# Designing an antibody Fv against a GST N-terminal domain-containing protein

The target is a GST N-terminal domain-containing protein, and the sequence used here may be just one domain of it.

Target sequence: MLELYHFESCPYCQKVRNKLEELDVSYVSHPSLQGSRNRERAKKLTAEVQFPLLVDTDRNVVMIESDDICKYLEEHYGKRKS

The site spans helices, a strand and loops, and the binder facing it is an antibody Fv made of VH and VL chains.

Starting design: VH: EVQLVESGGGLVQPKGSLKLSCAASGFTFSLRSMNWVRQAPGKGLEWVARIRSKPNNYVTYYADSVKDRFTISRDDSQSMLYLQMNNLKTEDTAMYYCVRSRFDYWGQGTSVTVSS VL: DIQMTQSPASLSASVGETVTITCRASGNNVYDVAWFQQKQGKSPQLLVYNTKNLADGVPSRFSGSGSGTQYSLKINSLQPEDFGSYYCQHNSKMPLTFGGGTKLEIK

The two are predicted to dock like this:
Amino acid sequence: MLELYHFESCPYCQKVRNKLEELDVSYVSHPSLQGSRNRERAKKLTAEVQFPLLVDTDRNVVMIESDDICKYLEEHYGKRKS
Amino acid sequence: EVQLVESGGGLVQPKGSLKLSCAASGFTFSLRSMNWVRQAPGKGLEWVARIRSKPNNYVTYYADSVKDRFTISRDDSQSMLYLQMNNLKTEDTAMYYCVRSRFDYWGQGTSVTVSS
Amino acid sequence: DIQMTQSPASLSASVGETVTITCRASGNNVYDVAWFQQKQGKSPQLLVYNTKNLADGVPSRFSGSGSGTQYSLKINSLQPEDFGSYYCQHNSKMPLTFGGGTKLEIK
Repeated sequence: MLELYHFESCPYCQKVRNKLEELDVSYVSHPSLQGSRNRERAKKLTAEVQFPLLVDTDRNVVMIESDDICKYLEEHYGKRKS
Repeated sequence: EVQLVESGGGLVQPKGSLKLSCAASGFTFSLRSMNWVRQAPGKGLEWVARIRSKPNNYVTYYADSVKDRFTISRDDSQSMLYLQMNNLKTEDTAMYYCVRSRFDYWGQGTSVTVSS
Repeated sequence: DIQMTQSPASLSASVGETVTITCRASGNNVYDVAWFQQKQGKSPQLLVYNTKNLADGVPSRFSGSGSGTQYSLKINSLQPEDFGSYYCQHNSKMPLTFGGGTKLEIK
């Protein structure tokens, strides 16, 4: 199960949302606006609040950095194209 | 407070070797891609190398100018970034900066001079 | 590889003027452009990321813009603390490249 902690106005989050759409991959969206419960949950996943944050429960992965997340998604979920 | 502290610079002869270190603190180092950027005296910025985090299998990238001579590596347990520089040339003379992903924090740099 | 051609290489301006620095990409797949300020003897500091977003603490007199192959950094109402060197960077594909830099001098 892929889970994404993100918020609408975050440009780095948009890069990841675009990649997930390109790959036709379903995920659980955790809107993480300032003050939200999801932002508080994200703080427990990393030492610092950073978005986007991806959780892949099937692979036991917690990631930040939009470019790294996009590369990860392409490598592990892009094989559906082939 | 995010801190990146480079060390290991110095004077080295051509064809010599040098290993740079960068001690990171104030953020979750293991989750971040890390970079080296250099600046020759009086010149502009040049990206040198990147290493991704463990979920991306620590994949590395190099500028053509340093490929096969430089090796970027990391130790997540100690929050350390490294640059092994072999077969050094005078054109490698520069200030070397440790830079985290998003390029939002830069170290103060360590100076490398390659001269006979 | 994508090259960033930055212009001008140097620029002299007076306090209160508006200046624009440009970067032209050699390829059309550039979309994540950053701008950096470097004061003499200091490390570079991020000003703008993702083309138009100001980094934290950057004054609103700075603005970034662009699309395709053309990108700009604009400094309105130039202040004495703004002199130094400016660099653009793309982060669209490997290898990452910086523009050649612009040295901004105050008249």

On the target, the site includes acidic residues (Glu48, Glu65, Asp67, Asp68), nonpolar and aromatic ones (Pro11, Tyr12, Val61, Met63, Ile64, Tyr72), and the basic Lys15 and Lys71. Binder residues carry a VH or VL label below, and unlabelled residues belong to the target. Numbering runs sequentially along each chain and follows no antibody scheme. All structures and effects here are computed predictions, with no experimental test behind them.

1. The first candidate makes two swaps in the starting design, VL Y31D and VL N50Y. VL Tyr31 only grazes Lys15, while VL Asn50 rests on Pro11. The predicted effect on binding is strongly favorable, and both swaps enter the running best. VL Tyr50 now lies against Pro11, Tyr12 and Lys15, while VL Asp31 makes no lasting contact. Asp67 loses its hydrogen bond with VL Asn91 but gains salt bridges with VH Arg50 and VH Arg52, and it no longer sits near the like-charged VL Asp32. Broader packing and better charge pairing may both help, though neither swap can be credited alone.

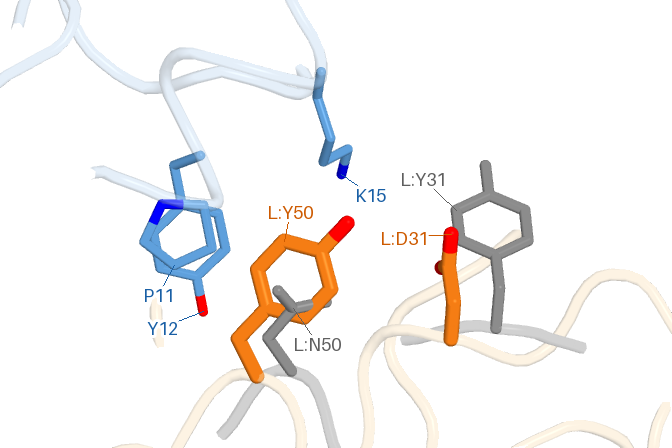
VL N50Y and VL Y31D are shown with target Pro11, Tyr12 and Lys15, with old side chains gray, new ones orange and target residues blue. Dashes in these pictures mark polar contacts in a single prediction; only those that persist from model to model count as bonds in the text.

2. VL Y50D replaces the ring lying against Pro11, Tyr12 and Lys15. The thing to know about this swap is that it is predicted to weaken the interaction, so it is dropped. VL Asp50 forms a salt bridge with Lys15 but gives up Pro11 and Tyr12. The new charge pair apparently does not repay the lost packing.

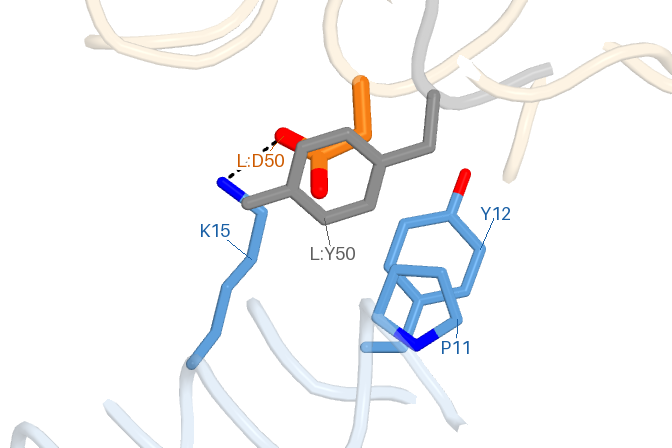
VL Y50D is shown with target Pro11, Tyr12 and Lys15.

3. VH T28I changes a residue whose backbone hydrogen-bonds to Glu48. With it in place, modelled binding is about the same as for the running best, which stays unchanged. VH Ile28 keeps the bond. A contact made through the backbone probably depends little on the side chain.

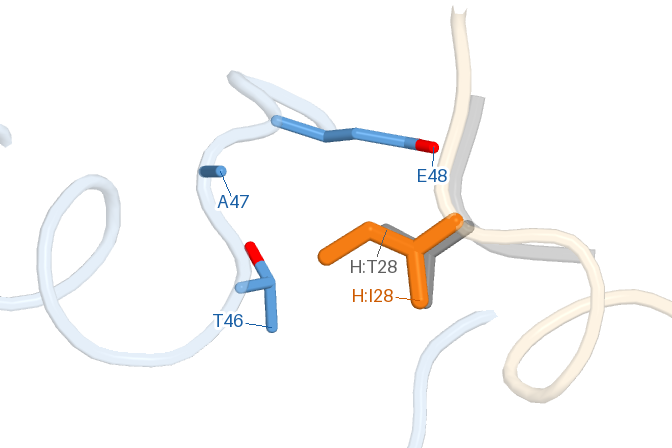
VH T28I is shown with target Thr46, Ala47 and Glu48.

4. VH S101P replaces a CDR-H3 serine that sits against Glu65 and hydrogen-bonds to it. The computed effect is favorable for binding, and the swap is carried forward. VH Pro101 only brushes Glu65, so the contacts do not explain the gain. Proline restricts the backbone and might steady the loop in this design, but that is conjecture.

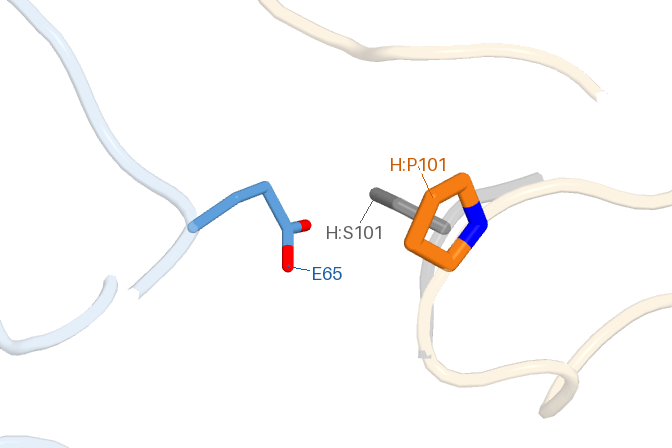
VH S101P is shown with target Glu65.

5. VH P55D alters a CDR-H2 proline nestled against Val61, Met63 and Tyr72. This swap is predicted to weaken the interaction greatly, and it is discarded. No reliable bound arrangement emerges, so new contacts cannot be described. A plausible cause is the cost of pressing a charged group onto a nonpolar patch, perhaps along with a change in loop shape.

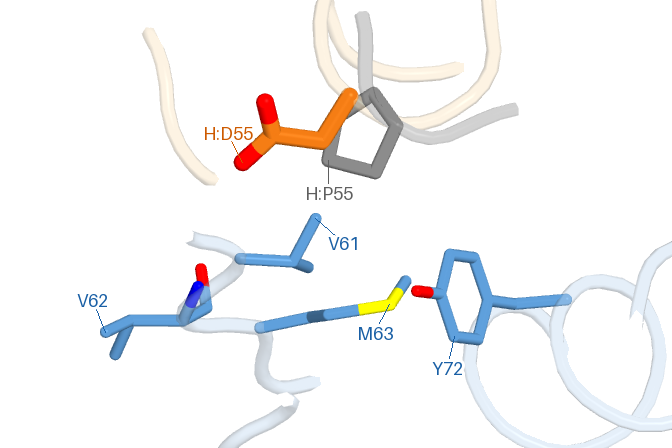
VH P55D is shown with target Val61, Val62, Met63 and Tyr72.

6. VL N91Y enlarges a CDR-L3 residue that scarcely reaches Lys15. With it in place, binding is expected to be weaker than for the running best, so the asparagine stays. VL Tyr91 makes only glancing contact with Lys15 and Asp67. The added bulk finds little to hold, although these contacts give no clear cause for the loss.

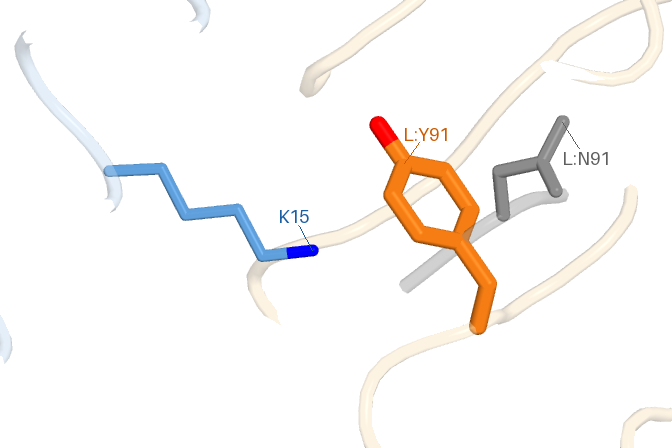
VL N91Y is shown with target Lys15.

7. VH P55T returns to the proline on Val61, Met63 and Tyr72. The predicted effect is strongly unfavorable for binding, and the proline is retained. VH Thr55 touches the same residues, but its neighbors shift. VH Arg52 loses its salt bridge with Asp67 and VH Asn56 its bond to the Asp68 backbone, while VH Ser33 gains hydrogen bonding to Glu65. Since an uncharged replacement also fares badly, proline probably shapes CDR-H2 as well as covering the patch.

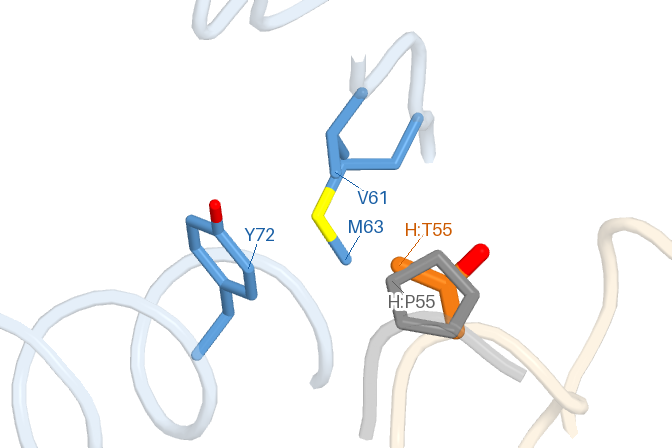
VH P55T is shown with target Val61, Met63 and Tyr72.

8. This candidate pairs VH F27Y with VL Y50L. VH Phe27 skims Glu48, and VL Tyr50 rests on Pro11 and Tyr12. The thing to know is that the pair leaves the predicted interaction about as strong as before, and neither swap is kept. Both new residues keep those contacts. VL Tyr49 and VL Asn53 settle against Pro11, while VH Arg100 loses its salt bridge with Glu48. Leucine may supply enough nonpolar surface to stand in for the ring, though opposing effects could be cancelling.

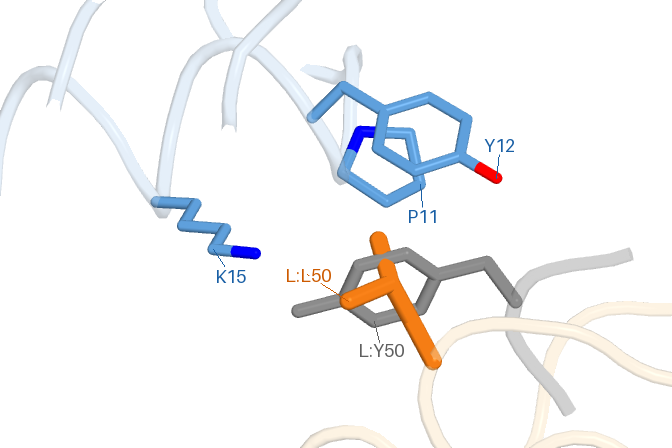
VL Y50L is shown with target Pro11, Tyr12 and Lys15.

9. VH L31F comes together with VH N56L. VH Leu31 lies against Thr46 and Ile64, while VH Asn56 hydrogen-bonds to the backbone of Asp68 and Tyr72 and leans on Lys71 and Tyr72. With both in place, computed binding is weaker than for the running best, and the pair is dropped. VH Phe31 keeps the same partners. VH Leu56 touches Met63, Asp68, Lys71 and Tyr72, but its side chain cannot hydrogen-bond. Either that loss or the bulkier ring could be responsible.

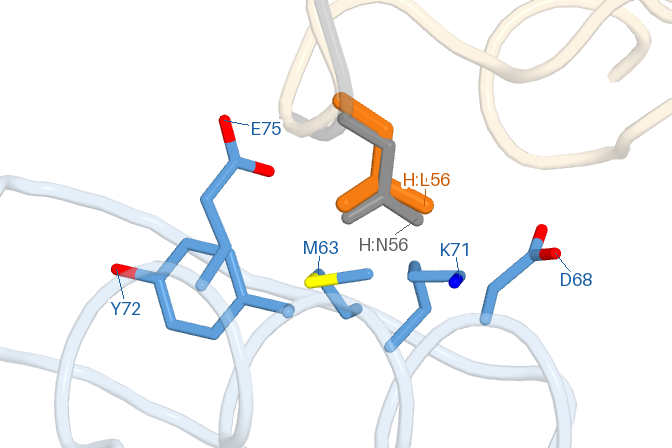
VH N56L is shown with target Met63, Asp68, Lys71, Tyr72 and Glu75.

10. VL Y50Q puts a flexible amide where the ring meets Pro11 and Tyr12. The modelled effect is unfavorable for binding, so the tyrosine stays. VL Gln50 still touches both residues and adds hydrogen bonds to their backbone. Those bonds may merely replace ones made with water, at a spot that seems to prefer nonpolar surface.

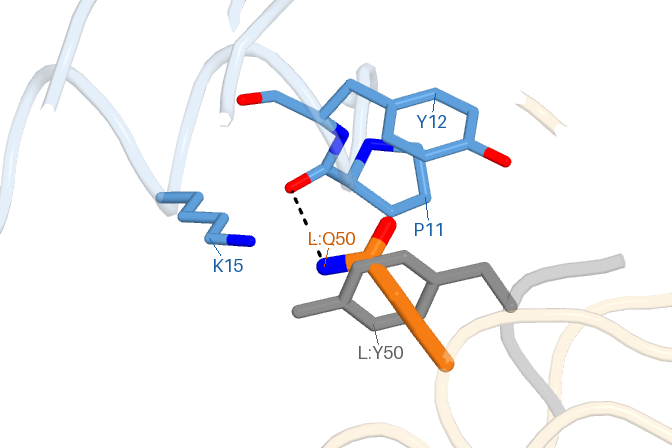
VL Y50Q is shown with target Pro11, Tyr12 and Lys15.

11. VH R102K changes a CDR-H3 arginine that lies on Tyr12 and hydrogen-bonds to the Phe51 backbone. This swap is predicted to leave the strength of the interaction essentially alone, and the running best stands. VH Lys102 keeps the Tyr12 contact but loses the hydrogen bond. A long, positively charged side chain may be sufficient here.

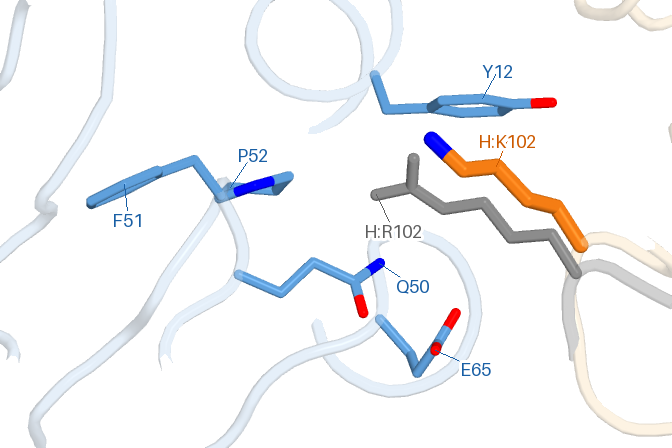
VH R102K is shown with target Tyr12, Gln50, Phe51, Pro52 and Glu65.

12. VH S53I replaces a CDR-H2 serine that has no persistent contact with the target. With it in place, predicted binding is stronger than for the running best, and the swap is carried forward. VH Ile53 reaches Met63 and Asp68. Elsewhere, VH Pro101 settles against Glu65 and VH Asn56 leaves Lys71. The isoleucine likely fills unused space, extending the coverage of Met63 beside VH Pro55.

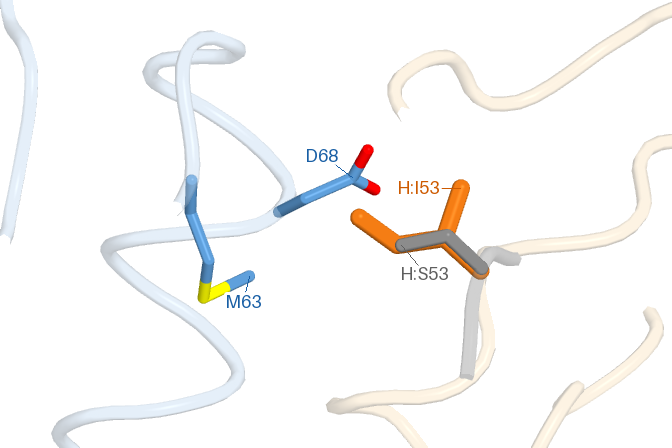
VH S53I is shown with target Met63 and Asp68.

13. VH P101S restores the original serine where proline now rests on Glu65. The computed effect is neutral for binding, so the proline remains. VH Ser101 touches Glu65 and regains its hydrogen bond. Proline's advantage in candidate 4 does not reappear with VH Ile53 present, so it may depend on the surrounding design.

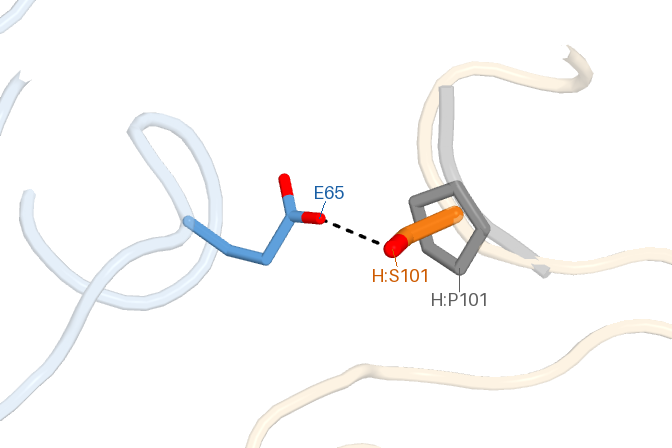
VH P101S is shown with target Glu65.

14. VH T28I is tried on the updated running best, where the threonine's backbone still bonds to Glu48. The thing to know is that the swap hardly changes the predicted strength of the interaction, and it is not adopted. VH Ile28 keeps the bond and now also lies against Ala47 and Glu48. That extra contact appears to be worth little.

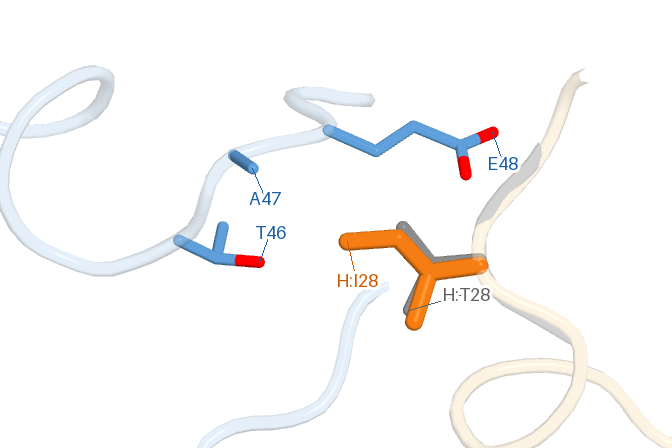
VH T28I is shown with target Thr46, Ala47 and Glu48.

15. VL Y50T shrinks the residue covering Pro11 and Tyr12. With it in place, binding is expected to be about the same as for the running best, which keeps its tyrosine. VL Thr50 holds both contacts, and VL Asp32 comes to rest on Lys15. Threonine's methyl group may provide enough nonpolar contact, which suggests that a ring is not essential.

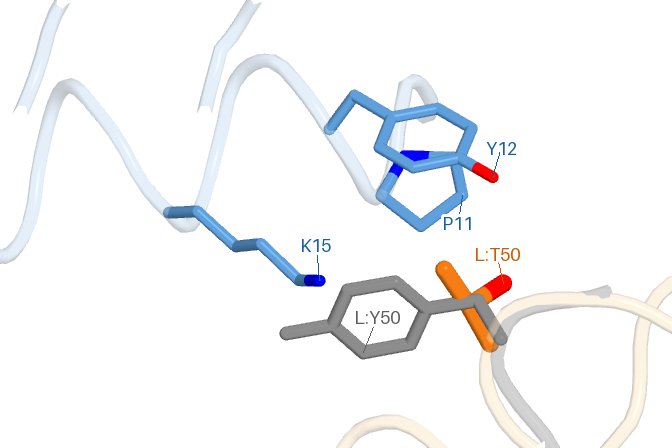
VL Y50T is shown with target Pro11, Tyr12 and Lys15.

16. This candidate combines VH T28I with VL N91D. VH Thr28 bonds to Glu48 through its backbone, and VL Asn91 just grazes Lys15. The predicted effect is neutral for binding, and neither swap is kept. VH Ile28 behaves as in candidate 14, VL Asp91 finds no stable partner, and VL Asp32 gains packing and a hydrogen bond with Tyr12. Neither swapped side chain seems to carry much of the interface.

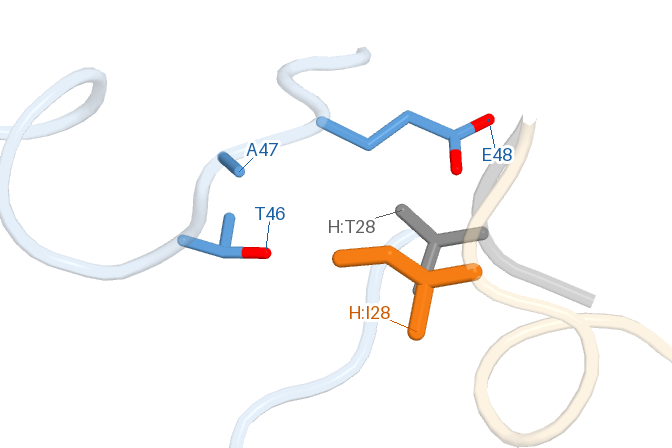
VH T28I is shown with target Thr46, Ala47 and Glu48.

17. VH L31W is paired with VH R102L. VH Leu31 rests on Ile64, while VH Arg102 touches Tyr12 and Gln50 and bonds to the Phe51 backbone. Together the swaps are predicted to weaken the interaction greatly, and both are discarded. VH Trp31 touches Thr46 and Ile64, VH Leu102 retains only Tyr12, and VH Pro101 loses its packing against Glu65. Removing a positive charge at an acidic site could be costly, as could the large indole, but the two cannot be separated.

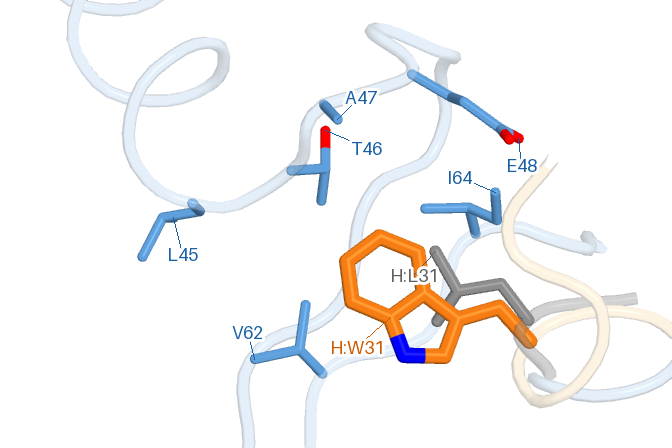
VH L31W is shown with target Leu45, Thr46, Ala47, Glu48, Val62 and Ile64.

18. VH L31Y and VH I53N change the leucine on Ile64 and the isoleucine on Met63 and Asp68. With both in place, modelled binding is much weaker than for the running best, and neither is kept. VH Tyr31 touches Thr46, Glu48 and Ile64 and bonds to the Ala47 backbone. VH Asn53 keeps Asp68 but loses Met63, and VH Pro101 again slips off Glu65. Losing Met63 is a likely contributor given candidate 12, although the tyrosine may share the blame.

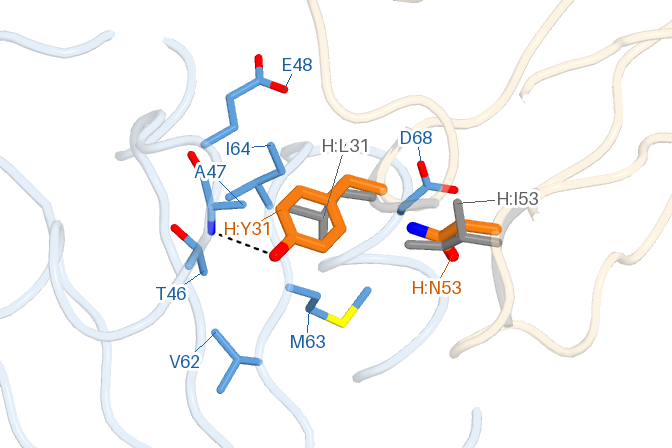
VH L31Y and VH I53N are shown with target Thr46, Ala47, Glu48, Met63, Ile64 and Asp68.

The overall best is candidate 12, which carries VL Y31D, VL N50Y, VH S101P and VH S53I. It is predicted to bind far better than the starting design, and its interface is modelled with confidence.

Final design: VH: EVQLVESGGGLVQPKGSLKLSCAASGFTFSLRSMNWVRQAPGKGLEWVARIRIKPNNYVTYYADSVKDRFTISRDDSQSMLYLQMNNLKTEDTAMYYCVRPRFDYWGQGTSVTVSS VL: DIQMTQSPASLSASVGETVTITCRASGNNVDDVAWFQQKQGKSPQLLVYYTKNLADGVPSRFSGSGSGTQYSLKINSLQPEDFGSYYCQHNSKMPLTFGGGTKLEIK

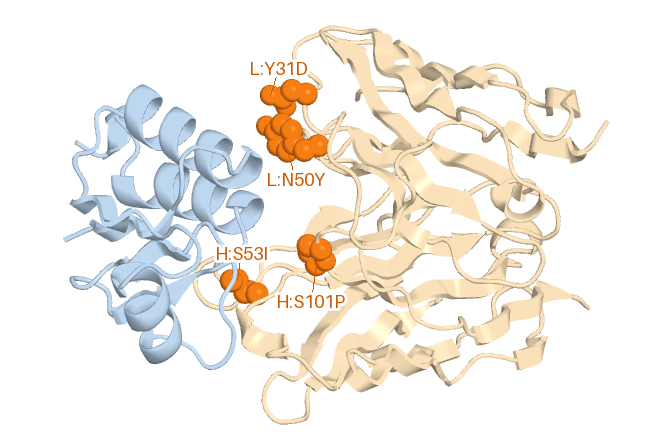
The final complex is shown with the target pale blue, the binder pale orange and the side chains that differ from the start as orange spheres.

The predictions favor a binder that meets the target's acidic residues with positive charge. In the final design, VH Arg32 pairs with Glu48 and Glu65, VH Arg100 with Glu48, VH Arg50 with Asp67, and VH Arg52 with Asp67 and Asp68, though none of these arginines is varied. At VH 102, over Tyr12, either arginine or lysine serves.

They also favor covering the nonpolar patches. Val61, Met63 and Tyr72 suit proline at VH 55, with isoleucine at VH 53 alongside. Pro11 and Tyr12 suit tyrosine at VL 50, with threonine and probably leucine as alternatives. VH 28 accepts threonine or isoleucine, and VH 101 accepts proline or serine once VH Ile53 is present.

The predictions argue against aspartate or threonine at VH 55, aspartate or glutamine at VL 50, and tyrosine at VL 91. Aromatics at VH 31, asparagine at VH 53 and leucine at VH 56 or VH 102 also call for caution, although each appears only in a paired swap. On this target, a new hydrogen bond or salt bridge seems a poor trade for nonpolar packing or a well-held CDR-H2 loop.